Mutating a minibinder against a DUF4440 domain-containing protein

The target is a DUF4440 domain-containing protein from Bacteria candidate phyla.

Target sequence: MKDEKWGEVLDRILTNFKVLSREQTKEGVSDIETLIFEAPIGKIKMVRTVKPVVLDKKIIGAHRRGKSAAQYEYIYSPDEKSSTLAVYREVGGEWEAVDADNLIK

Starting sequence of the 78-residue minibinder: NNQEREDQFYTNMIAILLFLFIRGSPSVREDTKAALVREAREIGSRRFKRLFQRVLRDAPPEDRPLLEALLDAILAAQ

Predicted starting complex, target first:
Amino acid sequence: MKDEKWGEVLDRILTNFKVLSREQTKEGVSDIETLIFEAPIGKIKMVRTVKPVVLDKKIIGAHRRGKSAAQYEYIYSPDEKSSTLAVYREVGGEWEAVDADNLIK
Amino acid sequence: NNQEREDQFYTNMIAILLFLFIRGSPSVREDTKAALVREAREIGSRRFKRLFQRVLRDAPPEDRPLLEALLDAILAAQ
């Protein structure tokens, strides 16, 4: 979801709905905004994640005998970003994904 | 004026509910439709249709057939 569309959705929610929580955090290179609000269908949680586009993925050697997991260094775009939006509804005290086909985004 | 503020409030409510409807699983869609039916009953079918159509004009073209069908179902439930 692009910044402009998110801004419109956010403005409508802040203006019309009871907002229970709004948090902005950073996890690694990702900026995360979490919004929880009361809707007529119950509590809704929206999680927007913005991160730089990965340009390259390099293996930074792992020298273990037998089976080993590769370690990686990521090269990020300095100006190109990608974003995702995850939407949940609270059902029975637990967050369920609003999307029919995916509990994990 | 007071009616314009109310229209804006209901338009925003409809917009967010339609956003949830488009993304929703069948149960989310059913509950969201029920909420929209209640809203239409509260403000009247004519006013609801006008405000819904305002939101529909800004919707992506690929979503419009679904939302038009939803509007028809809501009005039929009145």
């Amino acid at each position: 979801m692009k910044d402009e569309k998110w801004g419109e959705v956010l403005d409508r929610i802040l203006t019309n709905f009871k907002v229970l929580s709004r948090e902005q955090t950073k996890e690694g290179v990702s900026d995360i905004e979490t919004l929880i609000f009361e809707a007529p269908i119950g509590k809704i949680k929206m999680v927007r994640t913005v991160k730089p586009v990965v340009l390259d993925k390099k293996i930074i050697g792992a020298h273990r005998r037998g089976k080993s997991a590769a370690q990686y260094e990521y090269i990020y775009s300095p100006d190109e970003k990608s974003s995702t939006l995850a939407v949940y509804r609270e059902v029975g005290g637990e967050w369920e994904a609003v999307d029919a086909d995916n509990l994990i985004k | 004026n007071n009616q314009e503020r109310e229209d804006q409030f209901y338009t925003n409510m409809i917009a967010i509910l339609l956003f949830l409807f488009i993304r929703g699983s069948p149960s989310v869609r059913e509950d969201t439709k029920a909420a929209l039916v209640r809203e239409a009953r509260e403000i009247g079918s004519r006013r609801f249709k006008r405000l819904f159509q305002r939101v529909l004009r800004d919707a992506p073209p690929e979503d419009r057939p679904l939302l038009e069908a939803l509007l028809d179902a809501i009005l039929a439930a009145q």

Every structure and effect described here comes from a computed prediction of the interface, not from a measurement.

The first variant changes leucine 20 to phenylalanine in the binder's first helix, and predicted affinity is much lower. Leu20 rests against the target's Ile41 and Ile44, whereas with Phe20 the binder cannot be placed reliably. Both side chains are hydrophobic, so the likely problem is the size and rigidity of the ring.

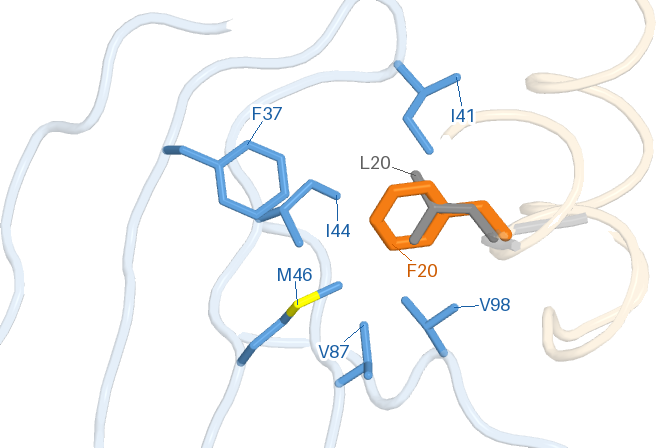
Leucine 20 to phenylalanine, with the old side chain in gray, the new one in orange, and target residues including Ile41 and Ile44 in blue. Each close-up shows one of several predicted models, with close polar atoms joined by dashes; the text goes by what most predictions agree on, which may be fewer bonds.

Changing arginine 23 to methionine, at the end of the same helix, is predicted to be very harmful. Arg23 only grazes the target's Leu85, Val87 and Val98 through Ala100, yet its replacement leaves the binding mode uncertain. Such light contacts explain little, though the positive charge may matter near the target's Asp99.

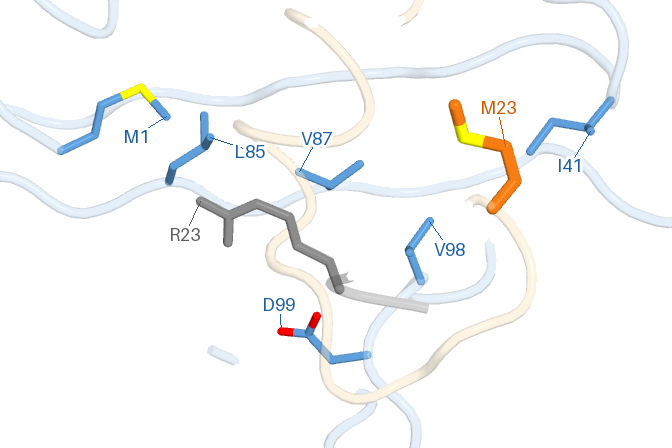
Arginine 23 to methionine, overlaid on the parent's pose near the target's Leu85, Val87, Val98 and Asp99.

Mutating isoleucine 16 to methionine in the first helix is predicted to weaken binding greatly. Ile16 nestles among the target's Val9, Arg12, Ile13, Phe17 and Phe37. Methionine keeps Ile13 and Phe17 and reaches Met46 but gives up the others, and the binder's Asn12 loses its hydrogen bond to the target's Arg12. A slender, flexible chain seems to fill this site less well than a compact, branched one.

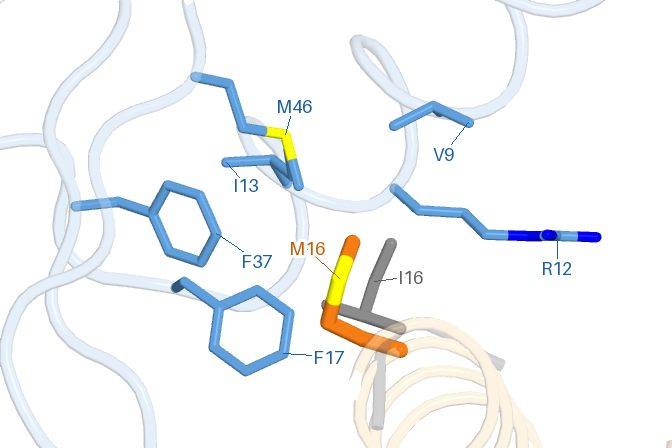
Isoleucine 16 to methionine among the target's Val9, Arg12, Ile13, Phe17, Phe37 and Met46.

One helical turn earlier, asparagine 12 to proline sharply reduces predicted binding. Asn12 lies against the target's Arg12 and Asn16 and hydrogen-bonds to both, while the proline variant yields no dependable complex. Proline lacks the amide side chain and also tends to disrupt helices, and either could be responsible.

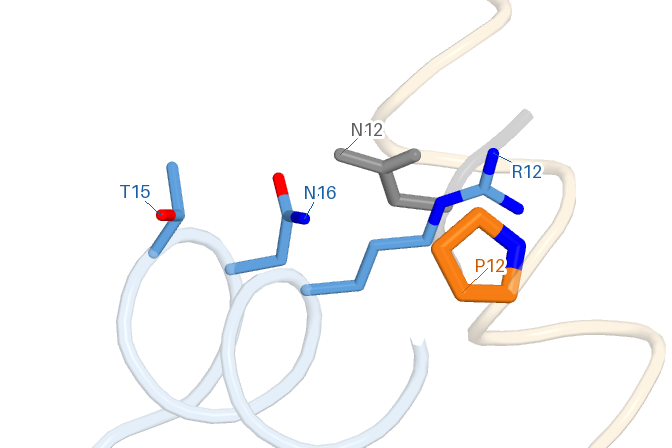
Asparagine 12 to proline beside the target's Arg12, Thr15 and Asn16.

With leucine 17 to glutamine, also in the first helix, predicted affinity falls steeply. Leu17 makes a nonpolar contact with the target's Pro40. In the variant the binder shifts, leaving Gln17 brushing the target's Val9 and Arg12, and the backbone hydrogen bond from the binder's Phe9 to the target's Asn16 disappears. The leucine may therefore help hold the helix in position.

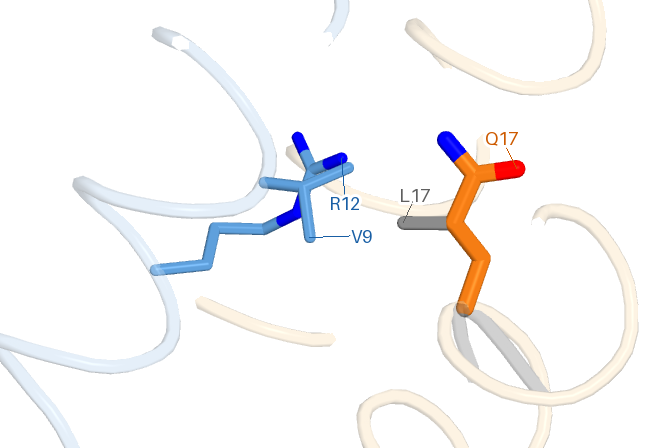
Leucine 17 to glutamine near the target's Val9 and Arg12, with the parent overlaid on the variant's pose.

Next comes leucine 20 to glutamine, which is predicted to be strongly deleterious. The parent's contacts with the target's Ile41 and Ile44 give way to an uncertain arrangement. A polar amide is probably costly to bury against two isoleucines, so together with the phenylalanine result this suggests that both shape and hydrophobicity matter.

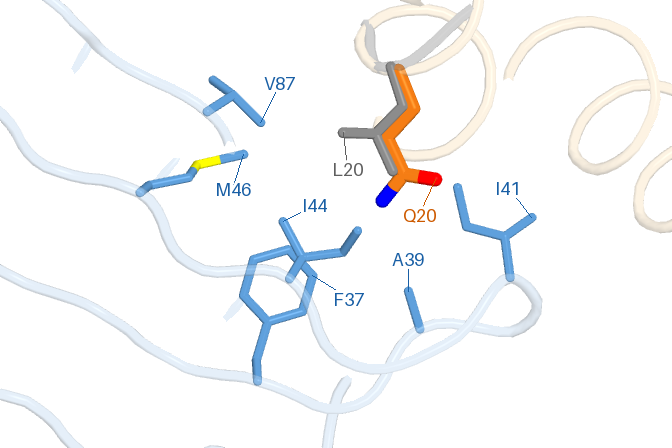
Leucine 20 to glutamine, overlaid on the parent's pose among the target's Phe37, Ile41, Ile44 and Val87.

In the second helix, aspartate 31 to glycine is predicted to weaken binding considerably. Asp31 sits against the target's Ile41 and forms a salt bridge with its Arg89, whereas glycine retains only a faint contact with Ile41. The binder's Ser25 and Val28 also lose their hold on the target's Val98. New contacts, from the binder's Phe19 to the target's Ile104 and between the backbones of binder Arg23 and target Asp99, apparently do not compensate.

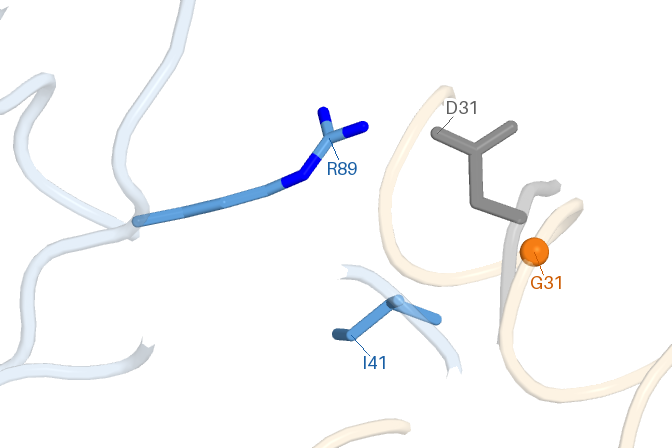
Aspartate 31 to glycine next to the target's Ile41 and Arg89.

At the neighboring position, threonine 32 to tryptophan gives a far lower predicted affinity. Thr32 only just reaches the target's Ile41, and with tryptophan there is no convincing placement of the binder. There may simply be too little room for so large a ring, since a light contact need not mean an empty pocket.

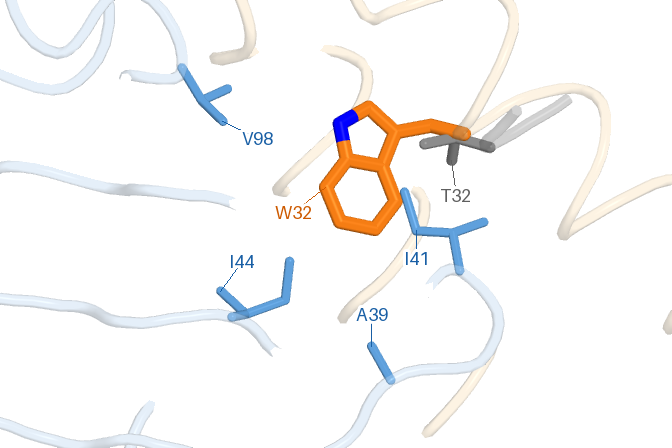
Threonine 32 to tryptophan with the target's Ala39, Ile41, Ile44 and Val98.

Back in the first helix, isoleucine 16 to leucine is predicted to be very harmful. Leucine still meets the target's Ile13, Phe17 and Phe37 but, like methionine, loses Val9 and Arg12. Leucine and isoleucine are isomers, which points to shape: isoleucine's branch close to the backbone seems to let it cover the whole site.

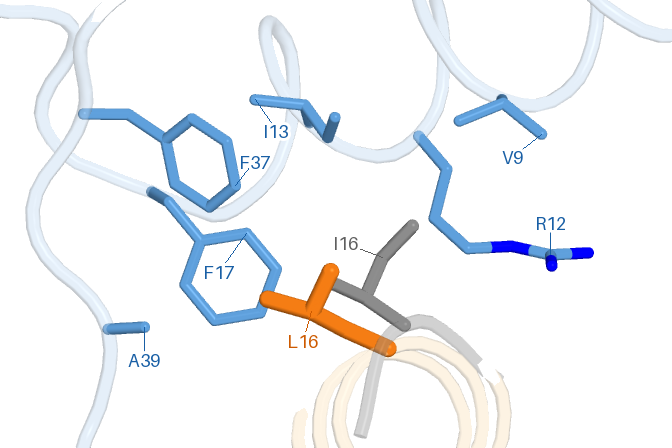
Isoleucine 16 to leucine among the target's Val9, Arg12, Ile13, Phe17 and Phe37.

Changing threonine 11 to glutamine in the first helix reduces predicted binding. Thr11 makes a glancing contact with the target's Arg12, and Gln11 has no consistent partner on the target. That small difference does not readily explain the loss.

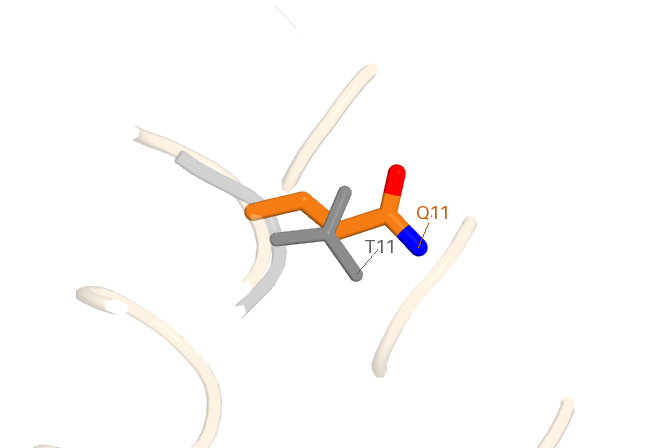
Threonine 11 to glutamine, with no target residue close enough to be drawn.

Phenylalanine 9 to valine, earlier in that helix, is predicted to be deleterious. Phe9 leans on the target's Asn16 and makes a backbone hydrogen bond to it, while Val9 hardly reaches that residue. Valine has the same backbone groups, so the ring probably helps set up the geometry for the bond.

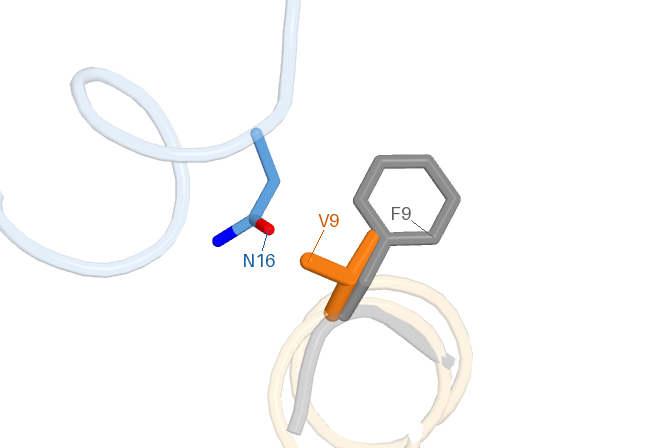
Phenylalanine 9 to valine beside the target's Asn16.

With phenylalanine 9 to asparagine, predicted affinity is much lower. Two asparagines could in principle hydrogen-bond, but Asn9 only skims the target's Asn16 and the backbone bond is lost. A small polar group appears to be a poor substitute for a broad, flat surface here.

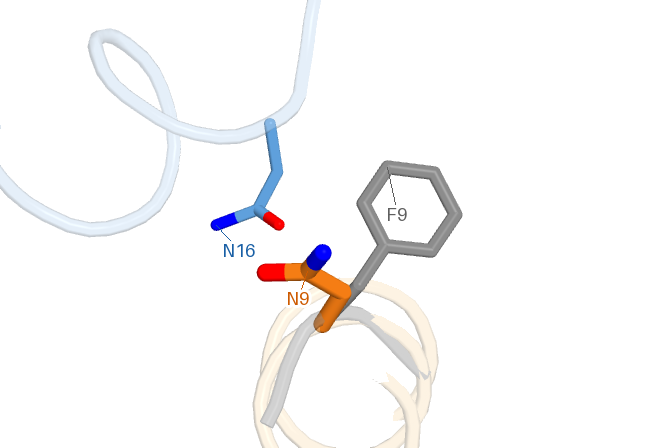
Phenylalanine 9 to asparagine next to the target's Asn16.

Mutating phenylalanine 9 to tyrosine is predicted to strengthen binding. Tyr9 preserves both the packing and the backbone hydrogen bond with the target's Asn16, consistent with a preference for an aromatic ring. The added hydroxyl has no evident new partner, so the contacts leave the gain unexplained. This variant becomes the parent sequence.

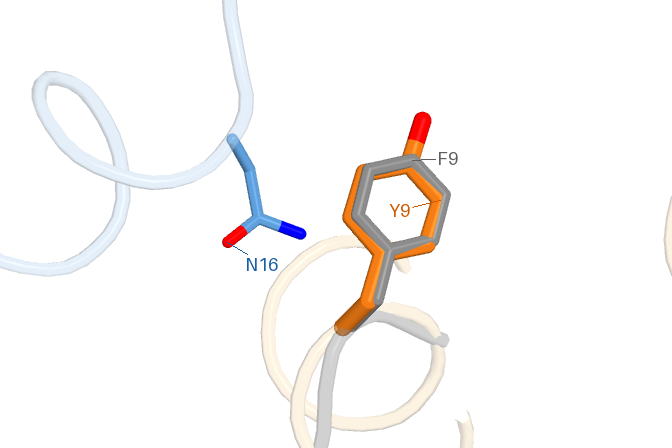
Phenylalanine 9 to tyrosine alongside the target's Asn16.

Leucine 20 to glutamine returns, now alongside Tyr9, and predicted binding is greatly reduced. Once more the binder has no well-defined position without the leucine that meets the target's Ile41 and Ile44. The gain at position 9 does not seem to relax the need for a hydrophobic residue here.

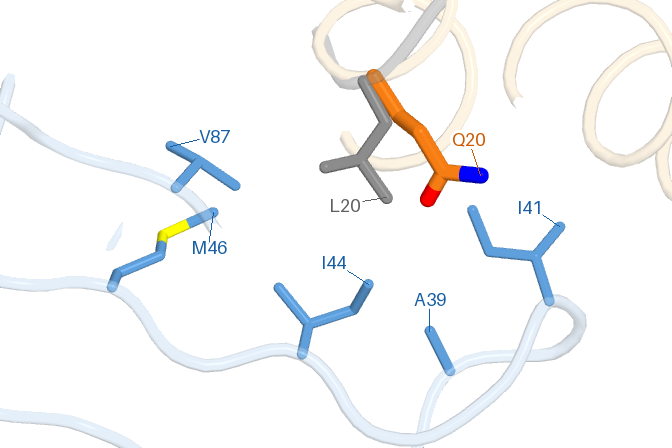
Leucine 20 to glutamine, overlaid on the parent's pose near the target's Ile41, Ile44, Met46 and Val87.

In the loop between the binder's first two helices, serine 25 to asparagine is predicted to be beneficial. Ser25 pairs with the target's Val98 through a hydrogen bond between their backbones. Asn25 keeps it and adds hydrogen bonds to the backbone of the target's Ala97 and Val98, while the binder's Ser27 gains one to the target's Arg89. The longer amide, able to both donate and accept, plausibly reaches groups that serine cannot. Asn25 joins Tyr9 in the parent sequence.

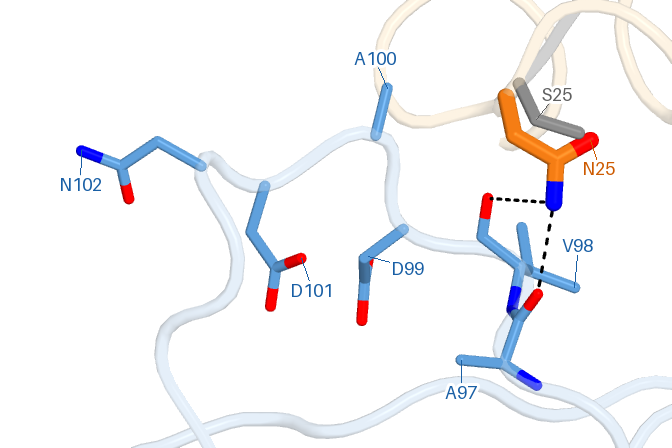
Serine 25 to asparagine along the target's stretch from Ala97 to Asn102.

In the same loop, glycine 24 to tryptophan is predicted to weaken binding severely. Gly24 lies just within reach of the target's Val98 and Ala100, and the variant has no trustworthy bound arrangement. Tryptophan may crowd the target, or the turn may need backbone angles that glycine adopts more easily.

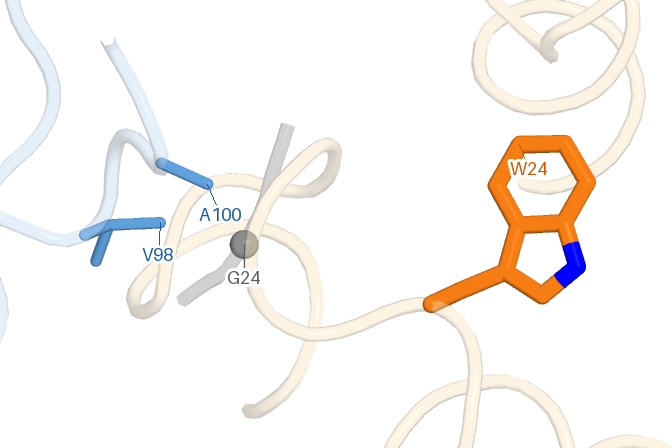
Glycine 24 to tryptophan, overlaid on the parent's pose by the target's Val98 and Ala100.

Changing valine 28 to phenylalanine in the second helix lowers predicted affinity by a wide margin. Val28 tucks against the target's Val98, but with Phe28 it is unclear where the binder sits. As at position 20, a ring is probably too bulky for a space suited to an aliphatic side chain.

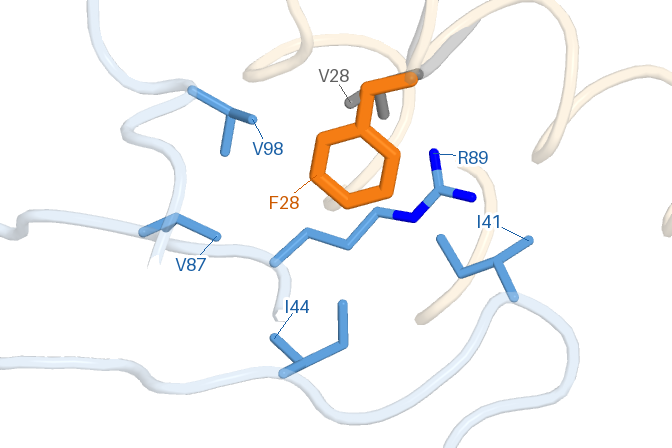
Valine 28 to phenylalanine among the target's Ile41, Ile44, Val87, Arg89 and Val98.

Tyrosine 9 to histidine is predicted to be roughly neutral. His9 still lies against the target's Asn16, with a side-chain hydrogen bond replacing the backbone one, although the binder's Asn12 loses its own bond to that residue. Histidine is polar but aromatic, which supports the idea that a flat ring is what counts. The parent sequence keeps Tyr9.

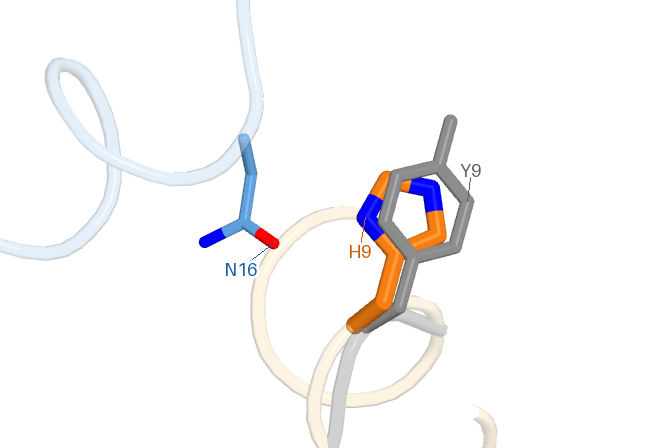
Tyrosine 9 to histidine beside the target's Asn16.

With methionine 13 to threonine in the first helix, predicted binding is essentially unchanged. Met13 contacts the target's Phe17 and Pro40, whereas threonine keeps Phe17, drops Pro40 and hydrogen-bonds to Asn16. The binder's Ile16 also loses contact with the target's Phe37. The new polar bond may offset the lost packing, and the parent sequence retains Met13.

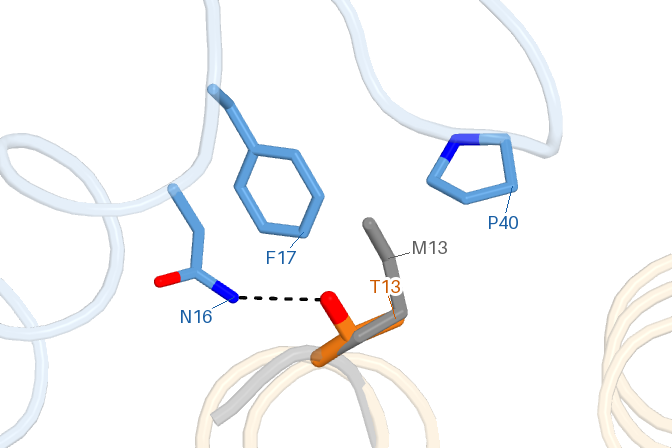
Methionine 13 to threonine with the target's Asn16, Phe17 and Pro40.

The best design overall carries phenylalanine 9 to tyrosine and serine 25 to asparagine. Its predicted affinity is much higher than that of the starting design, and its interface is modelled with confidence.

Final sequence: NNQEREDQYYTNMIAILLFLFIRGNPSVREDTKAALVREAREIGSRRFKRLFQRVLRDAPPEDRPLLEALLDAILAAQ

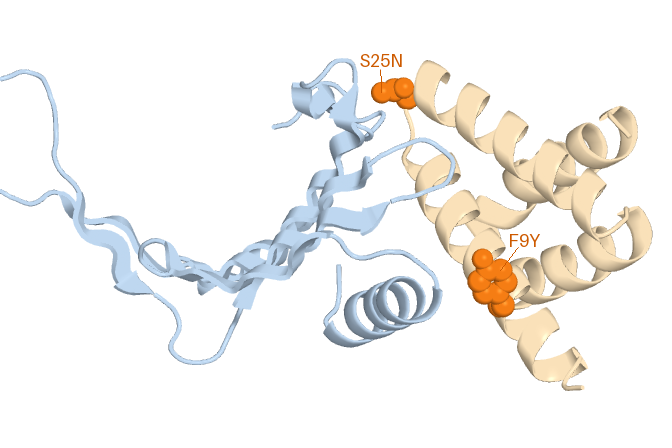
The whole final complex, with the target in pale blue, the binder in pale orange and the side chains of Tyr9 and Asn25 as orange spheres.

Against this target, the predictions favor a first helix whose hydrophobic side chains fit closely. The binder's Ile16 fills the site around the target's Ile13 and Phe17, Leu17 covers the target's Pro40, and Leu20 meets the target's Ile41 and Ile44. The binder's Ala15 and Phe19, neither of which is varied, extend this surface, and position 13 accepts either methionine or threonine.

Around that core, they favor an aromatic ring at binder position 9, preferably tyrosine or histidine, against the target's Asn16, and an asparagine at position 12 to bond with the target's Arg12 and Asn16. Further along the binder, they favor glycine at 24, asparagine at 25 to engage the target's backbone, a compact valine at 28, and aspartate at 31 opposite the target's Arg89. The binder's Arg23 is also worth keeping: in the final model it forms a salt bridge with the target's Asp99, rests on Val87 and hydrogen-bonds to the backbones of Leu85 and Ala100.

The changes to avoid in the binder, according to the predictions, are bulky rings at 20, 24, 28 and 32, glutamine at 11, 17 or 20, proline at 12, small nonaromatic residues at 9, and loss of the charged side chains at 23 and 31. At position 16, even close relatives of isoleucine are predicted to cost a great deal of affinity.